# Substitutions in a nanobody against a poly A polymerase head domain

The target, from a Burkholderiales poly A polymerase head domain-containing protein: MTLNDLQDLITLASPLFPYSVIGGGAVRDAFLGAPIKDVDLFVDVRSTSALEFDVQAERFAKLLGGPLLTHAAGSVTGHLSTYHIPRKDLPTVELLPVVRDVYQDVHDYDFALSQILMTPTGLLYTPAFQLDVRNLDITYTKKVRQEKSASRLVRLRNKYPNYRPKNCEVLL

The starting nanobody: QVQLVESGGGLVQPGGRLRLSCAASGFISGIYMMQWYRQSPGTERELVAAINKNADFIDYGDSVKGRFTISRDNAKTTVYLEMNSLKPEDTATYYCSAVKPSATYWGRGTQVTVSS

Predicted complex (target, then binder):
Amino acid sequence: MTLNDLQDLITLASPLFPYSVIGGGAVRDAFLGAPIKDVDLFVDVRSTSALEFDVQAERFAKLLGGPLLTHAAGSVTGHLSTYHIPRKDLPTVELLPVVRDVYQDVHDYDFALSQILMTPTGLLYTPAFQLDVRNLDITYTKKVRQEKSASRLVRLRNKYPNYRPKNCEVLL
Amino acid sequence: QVQLVESGGGLVQPGGRLRLSCAASGFISGIYMMQWYRQSPGTERELVAAINKNADFIDYGDSVKGRFTISRDNAKTTVYLEMNSLKPEDTATYYCSAVKPSATYWGRGTQVTVSS
Repeated sequence: MTLNDLQDLITLASPLFPYSVIGGGAVRDAFLGAPIKDVDLFVDVRSTSALEFDVQAERFAKLLGGPLLTHAAGSVTGHLSTYHIPRKDLPTVELLPVVRDVYQDVHDYDFALSQILMTPTGLLYTPAFQLDVRNLDITYTKKVRQEKSASRLVRLRNKYPNYRPKNCEVLL
Repeated sequence: QVQLVESGGGLVQPGGRLRLSCAASGFISGIYMMQWYRQSPGTERELVAAINKNADFIDYGDSVKGRFTISRDNAKTTVYLEMNSLKPEDTATYYCSAVKPSATYWGRGTQVTVSS
């Protein structure tokens, strides 16, 4: 999938999920020209009941031509914990209901290269993302080691061998 | 694997304008960013401008912001640098680059001289 494909996807989702963005590695990897495995679609559900979300998730899965696969356990929002939309010959779409402002999440990603979103109106990225793209850096943005950051650094270095780790000492 | 040909350099008076072009050919699949860098003798290369494939990400060096404009053609194989309000400090060799996930490719450069 390309950046245009991700824009088309969020545009299709927006009428069903008005507070939604595509985030995580998919937008970074599409921007940098790497293959995408999964597409994480974050939906702010602070104003959406679990029933309403499930109805819209079924509608969205139909629009994508895939089944909606769900799992009920472990949700902190009252929503199902897993919403997967597998697609033939395309990355799986993961619907991720969250109880937070999805636009503010871009500043919270542990690597600057991941601080990019696809929104209904286009790309949104931080100054730190822009600097890492300019300088070919993989900058860790936190002061302490986070649970998955070390493994993410390994994957980023494998995908982008031209990029140099920066501020990554706490992960070693 | 990627060949880059710059053109449009030359001698121009202060306050003048130039348009640089960079044509990419060869294995251009996978290029996600096209850039202009410049270098004066005794200095390091510095970013002038960058544009991604869709032109929805554009970056400028601080010294050229507001004066230079990067753009690309509809075929996405040629990038342009419109250089306005040129100053003697803009005198440099201007290099085009193309960035893939695993490699950066460079043109041979074109000279821009802003002087009397």

The site on the target combines a greasy patch around Phe31 and Leu32, a helix bearing Gln130 and Arg134, and a loop spanning Tyr160 to Tyr163. Residues are numbered sequentially along each chain, not by an antibody scheme.

Every structure and outcome here is a prediction, and none has been measured. Each trial makes one substitution in the template, the best design so far.

## S102A

What does the hydroxyl of the nanobody's Ser102 contribute? This residue, in the third binding loop (CDR3), only grazes the target's Pro161 and Asn162.

With alanine, the design ranks about the same, so the template is unchanged. Ala102 rests against Pro161, but that small contact seems to add little.

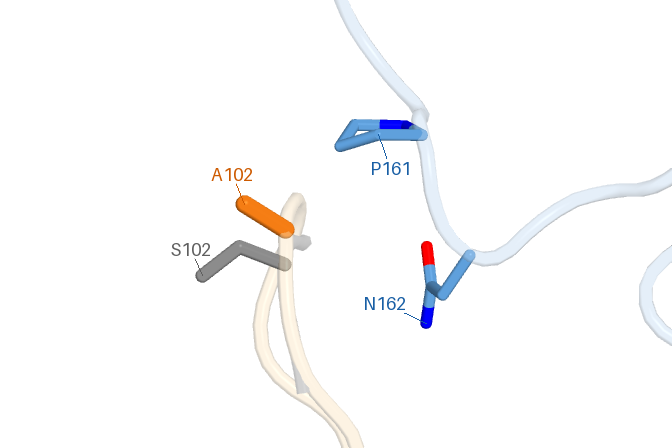
S102A beside target Pro161 and Asn162, with the old side chain gray, the new one orange and target residues blue. These views use one predicted model apiece and draw its polar contacts as dashes; the text goes by what most predictions agree on, which may be fewer bonds.

## F57I

Can isoleucine stand in for Phe57 of CDR2, whose ring lies against the target's Phe31, Tyr125, Phe129, Gln130 and Val133?

Computed binding goes down sharply. No reliable bound arrangement emerges, so there are no new contacts to read. Isoleucine is hydrophobic too, but its smaller, branched shape probably cannot cover this aromatic-rich surface.

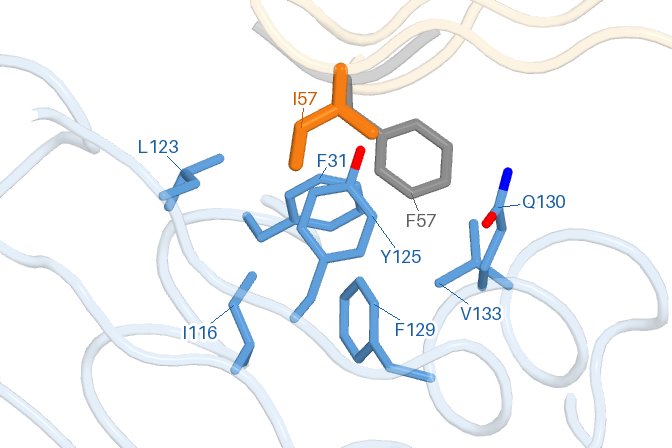
F57I laid onto the template's pose, among target residues including Phe31, Tyr125 and Phe129.

## N52H

Asn52 in CDR2 leans on the target's Phe31. What happens with histidine there?

The design ranks higher and becomes the template. His52 still touches Phe31 and adds a hydrogen bond to its backbone, suggesting that a ring with polar nitrogens suits both parts of that residue. The nanobody's Ser102 also settles against target Pro161. These gains apparently outweigh the contacts lost by its Tyr32, Asn54 and Asp56, with target Phe31, Asn4 and Leu123 respectively.

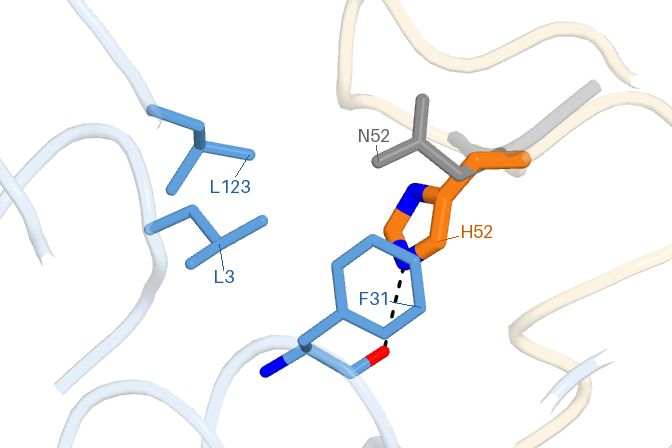
N52H with target Leu3, Phe31 and Leu123.

## P101V

How does valine compare with Pro101, the CDR3 residue that sits on the target's Gly33 and Tyr160?

Computed binding goes up, and the template now carries both N52H and P101V. Val101 contacts target Leu32 and Tyr160 and forms a backbone-to-backbone hydrogen bond with Asn162. Proline restricts the backbone and lacks an amide hydrogen, so replacing it may let the two loops pair while keeping a nonpolar side chain.

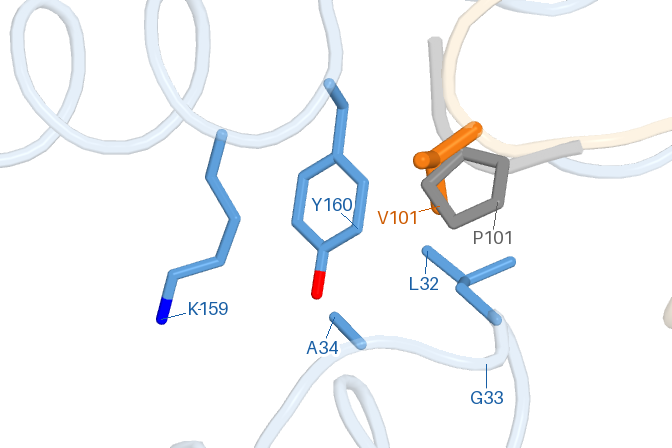
P101V near target Leu32, Gly33 and Tyr160.

## H52S

The nanobody's His52 meets both the side chain and backbone of target Phe31. Will serine do the same job?

It ranks far lower, and the nanobody cannot be placed with confidence. Serine can form hydrogen bonds, but it probably lacks the reach and surface of the ring.

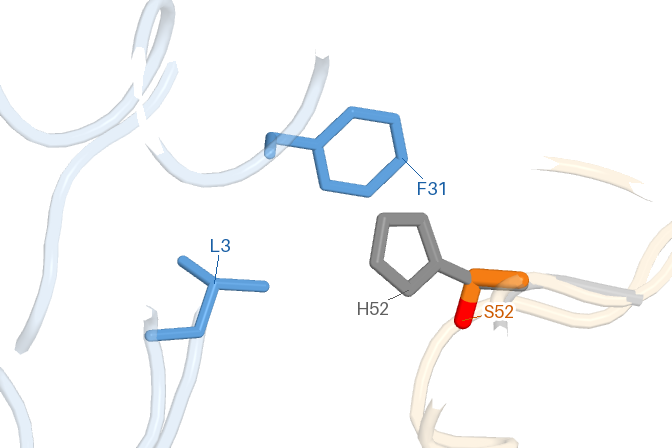
H52S overlaid on the template's pose, with target Leu3 and Phe31.

## A103G

Ala103 in CDR3 bonds to the target's Asn162 through its backbone. What follows from removing its methyl group?

Computed binding goes down. Gly103 hardly reaches Asn162, the nanobody's Val101 and Thr104 lose their hydrogen bonds to that residue, and Val101 leaves target Leu32. Glycine's flexibility may loosen the whole stretch.

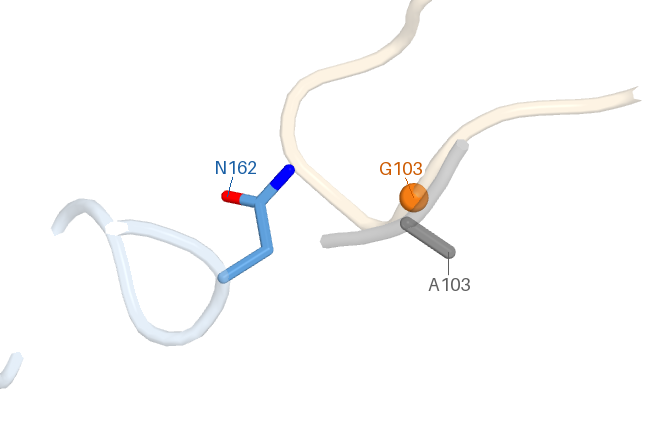
A103G beside target Asn162.

## S102N

With Ser102 only brushing the target's Pro161 and Asn162, how does the longer asparagine fare?

The variant ranks lower. Asn102 engages those residues no more than serine does, while its neighbours Lys100 and Val101 lose their backbone bonds to Asn162 and Val101 slips off target Leu32. The cost seems to come from a shift in the loop.

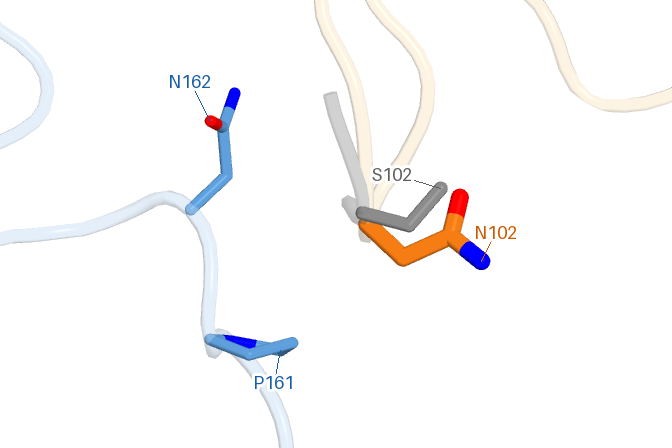
S102N with target Pro161 and Asn162.

## D59Y

Asp59 in CDR2 touches and hydrogen-bonds to the target's Gln130, and forms a salt bridge with Arg134. Does tyrosine suit this spot?

Computed binding falls steeply, leaving no trustworthy pose. Tyrosine removes the negative charge facing Arg134 and adds considerable bulk, and either could be responsible.

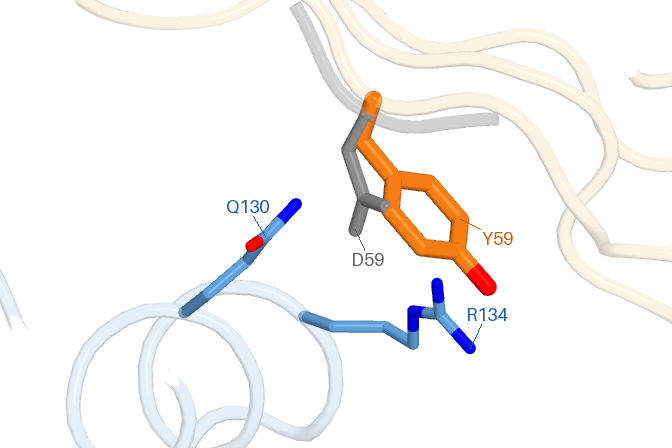
D59Y placed on the template's pose, near target Gln130 and Arg134.

## Y32M

What does methionine do in place of the nanobody's Tyr32, a CDR1 residue that touches target Leu32 and hydrogen-bonds to Tyr163?

This design ranks lower. Met32 contacts target Leu32 and Gly33 but has no hydroxyl for Tyr163. CDR3 also shifts, gaining contacts with target Ala34 and Pro161 while losing Leu32 and backbone bonds to Asn162. The extra nonpolar contact apparently does not repay the lost hydrogen bonds.

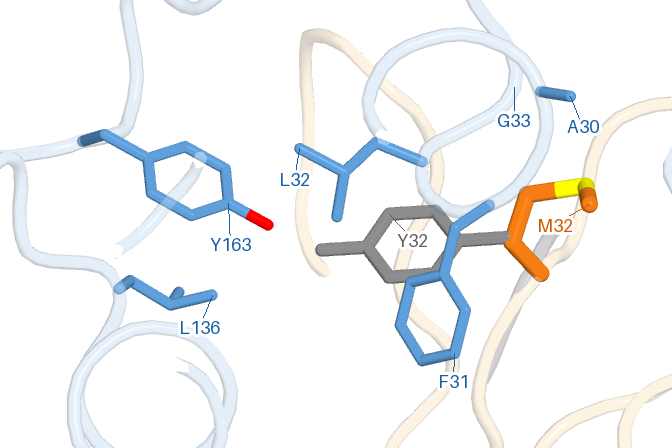
Y32M among target residues including Leu32, Gly33 and Tyr163.

## H52T

Threonine offers both a hydroxyl and a methyl group. Can it take over from His52 against the target's Phe31?

The result ranks far lower, with no dependable placement on the target. Together with serine, this suggests that a short hydroxyl side chain cannot span the gap to Phe31.

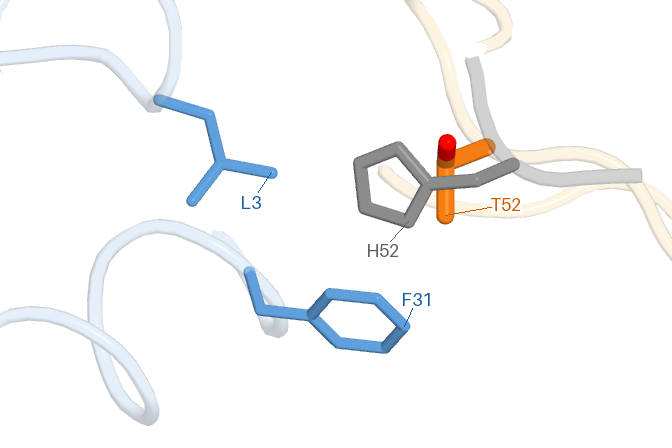
H52T with target Leu3 and Phe31.

## K100T

Lys100 in CDR3 uses its backbone to bond to the target's Asn162. Does its side chain matter?

Computed binding goes down with threonine. Thr100 scarcely meets Asn162, the nanobody's Val101 and Ala103 lose their bonds to it, and Val101 parts from target Leu32. Branching close to the backbone may favor a different loop shape.

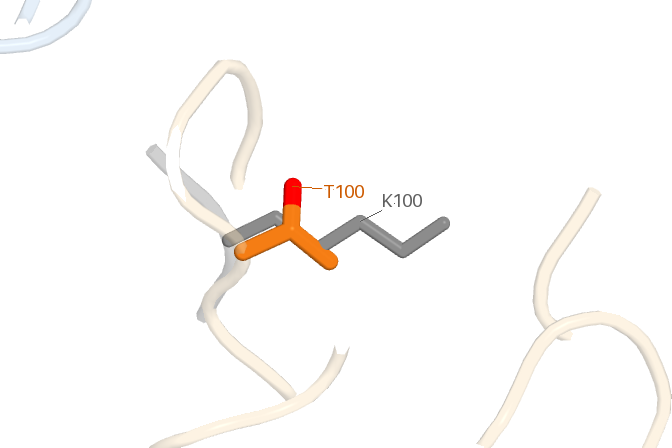
K100T, with no target residue close enough to be drawn.

## V101T

Val101 rests on the target's Leu32 and Tyr160 and pairs with the backbone of Asn162. What about threonine, similar in shape but polar?

It ranks lower. Thr101 hydrogen-bonds to the backbone of target Leu32, Gly33 and Ala34 and still touches Tyr160, and the nanobody's Tyr37 gains a bond to target Arg134. However, positions 100, 101 and 103 all lose their bonds to Asn162. The hydroxyl seems to draw CDR3 away from a more useful pairing.

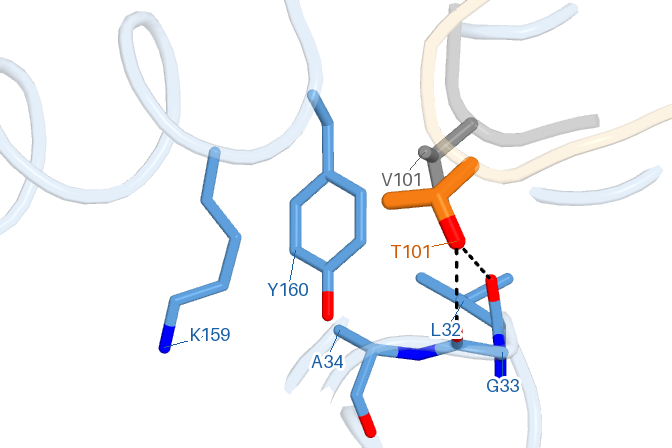
V101T near target Leu32, Gly33, Ala34 and Tyr160.

## D59E

Glutamate keeps the charge of Asp59 and adds one carbon. How does it fare with the same target partners, Gln130 and Arg134?

Computed binding drops a long way. Glu59 keeps a hydrogen bond to Gln130 but loses the salt bridge. The nanobody's Met33 moves from target Phe31 to Val133, and Val101 loses its hold on Leu32 and Asn162. Charge alone appears insufficient without the length that positions it.

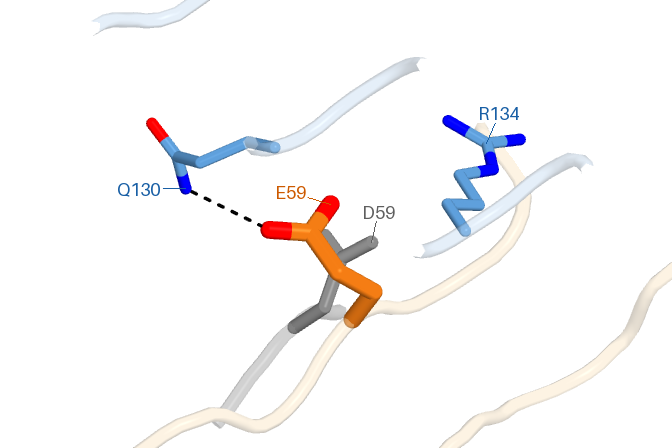
D59E with target Gln130 and Arg134.

## S102V

What does a branched, nonpolar valine do where Ser102 skims the target's Pro161 and Asn162?

The ranking is essentially unchanged, and the template keeps serine. Val102 makes the same glancing contacts, consistent with a side chain at the rim of the interface.

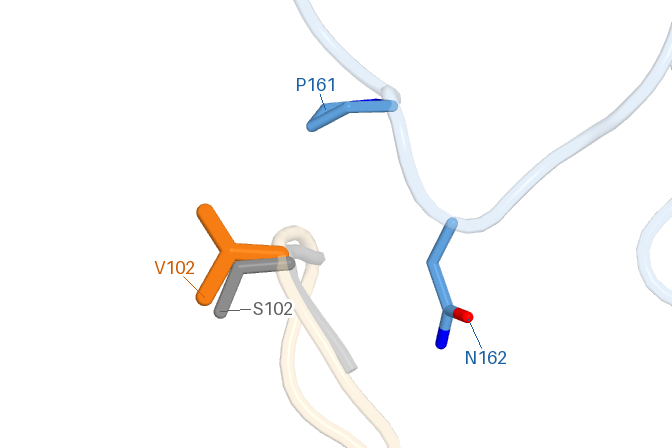
S102V beside target Pro161 and Asn162.

## S102A alongside His52 and Val101

Ser102 still lies at the edge of target Pro161 and Asn162. How does alanine behave in the present template?

This time computed binding goes down. Ala102 makes little contact, Lys100 and Val101 lose their bonds to target Asn162, and Val101 slides from Leu32 toward Gly33 and Ala34. A substitution that is neutral in the starting design may now cost something because there is a backbone pairing to disturb.

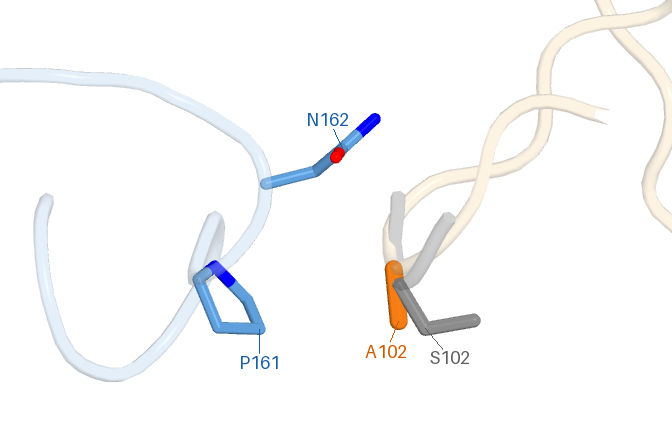
S102A in the later template, with target Pro161 and Asn162.

## F57Y

Phe57 nestles among the target's Phe31, Tyr125, Phe129, Gln130 and Val133. What does adding a hydroxyl to its ring do?

The design ranks far lower, and its position on the target is uncertain. The pocket probably has no room or hydrogen-bond partner for the added group.

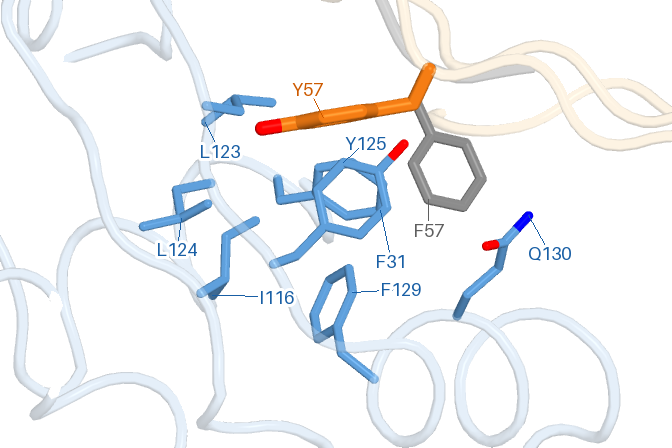
F57Y laid onto the template's pose, with target residues including Phe31, Tyr125 and Phe129.

## D59S

Can a small, neutral serine replace Asp59 against the target's Gln130 and Arg134?

Computed binding goes down heavily, with no convincing complex predicted. Serine cannot form a salt bridge, so loss of the pairing with Arg134 is a plausible explanation for all three substitutions here.

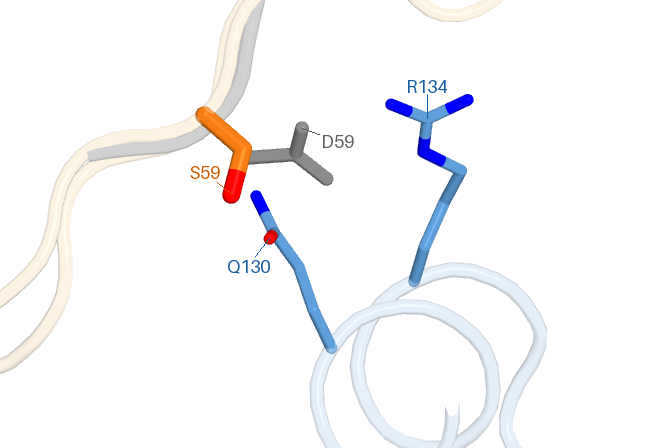
D59S overlaid on the template's pose, near target Gln130 and Arg134.

## What this target wants from a binder

The best design carries N52H and P101V: QVQLVESGGGLVQPGGRLRLSCAASGFISGIYMMQWYRQSPGTERELVAAIHKNADFIDYGDSVKGRFTISRDNAKTTVYLEMNSLKPEDTATYYCSAVKVSATYWGRGTQVTVSS

It ranks far higher than the starting nanobody, and its interface is predicted with moderate confidence.

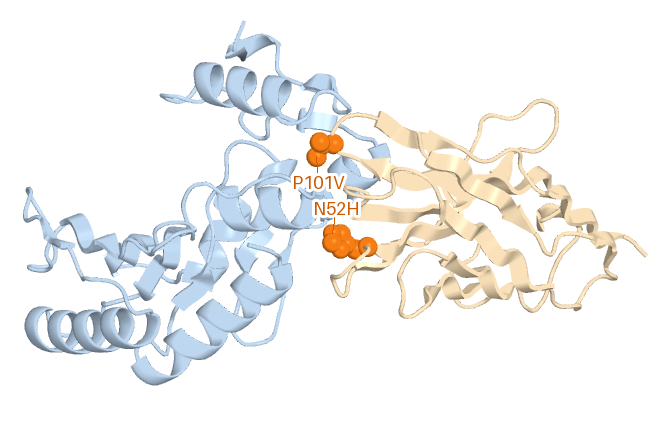
The final complex, with the target pale blue, the nanobody pale orange and the His52 and Val101 side chains as orange spheres.

In CDR2, the predictions favor phenylalanine at 57 for the hydrophobic pocket, aspartate at 59 for the target's Gln130 and Arg134, and histidine at 52 to touch Phe31 and bond to its backbone. They strongly disfavor short hydroxyl side chains at 52, and even close relatives such as tyrosine at 57 or glutamate at 59. In CDR1, they prefer tyrosine at 32, bonded to target Tyr163, over methionine.

In CDR3, they favor a nonpolar valine at 101 and a backbone aligned with target Asn162, with lysine at 100 and alanine at 103. Position 102 accepts serine or valine. The substitutions to avoid are those modelled to disturb this alignment: threonine at 100 or 101, asparagine or alanine at 102, and glycine at 103.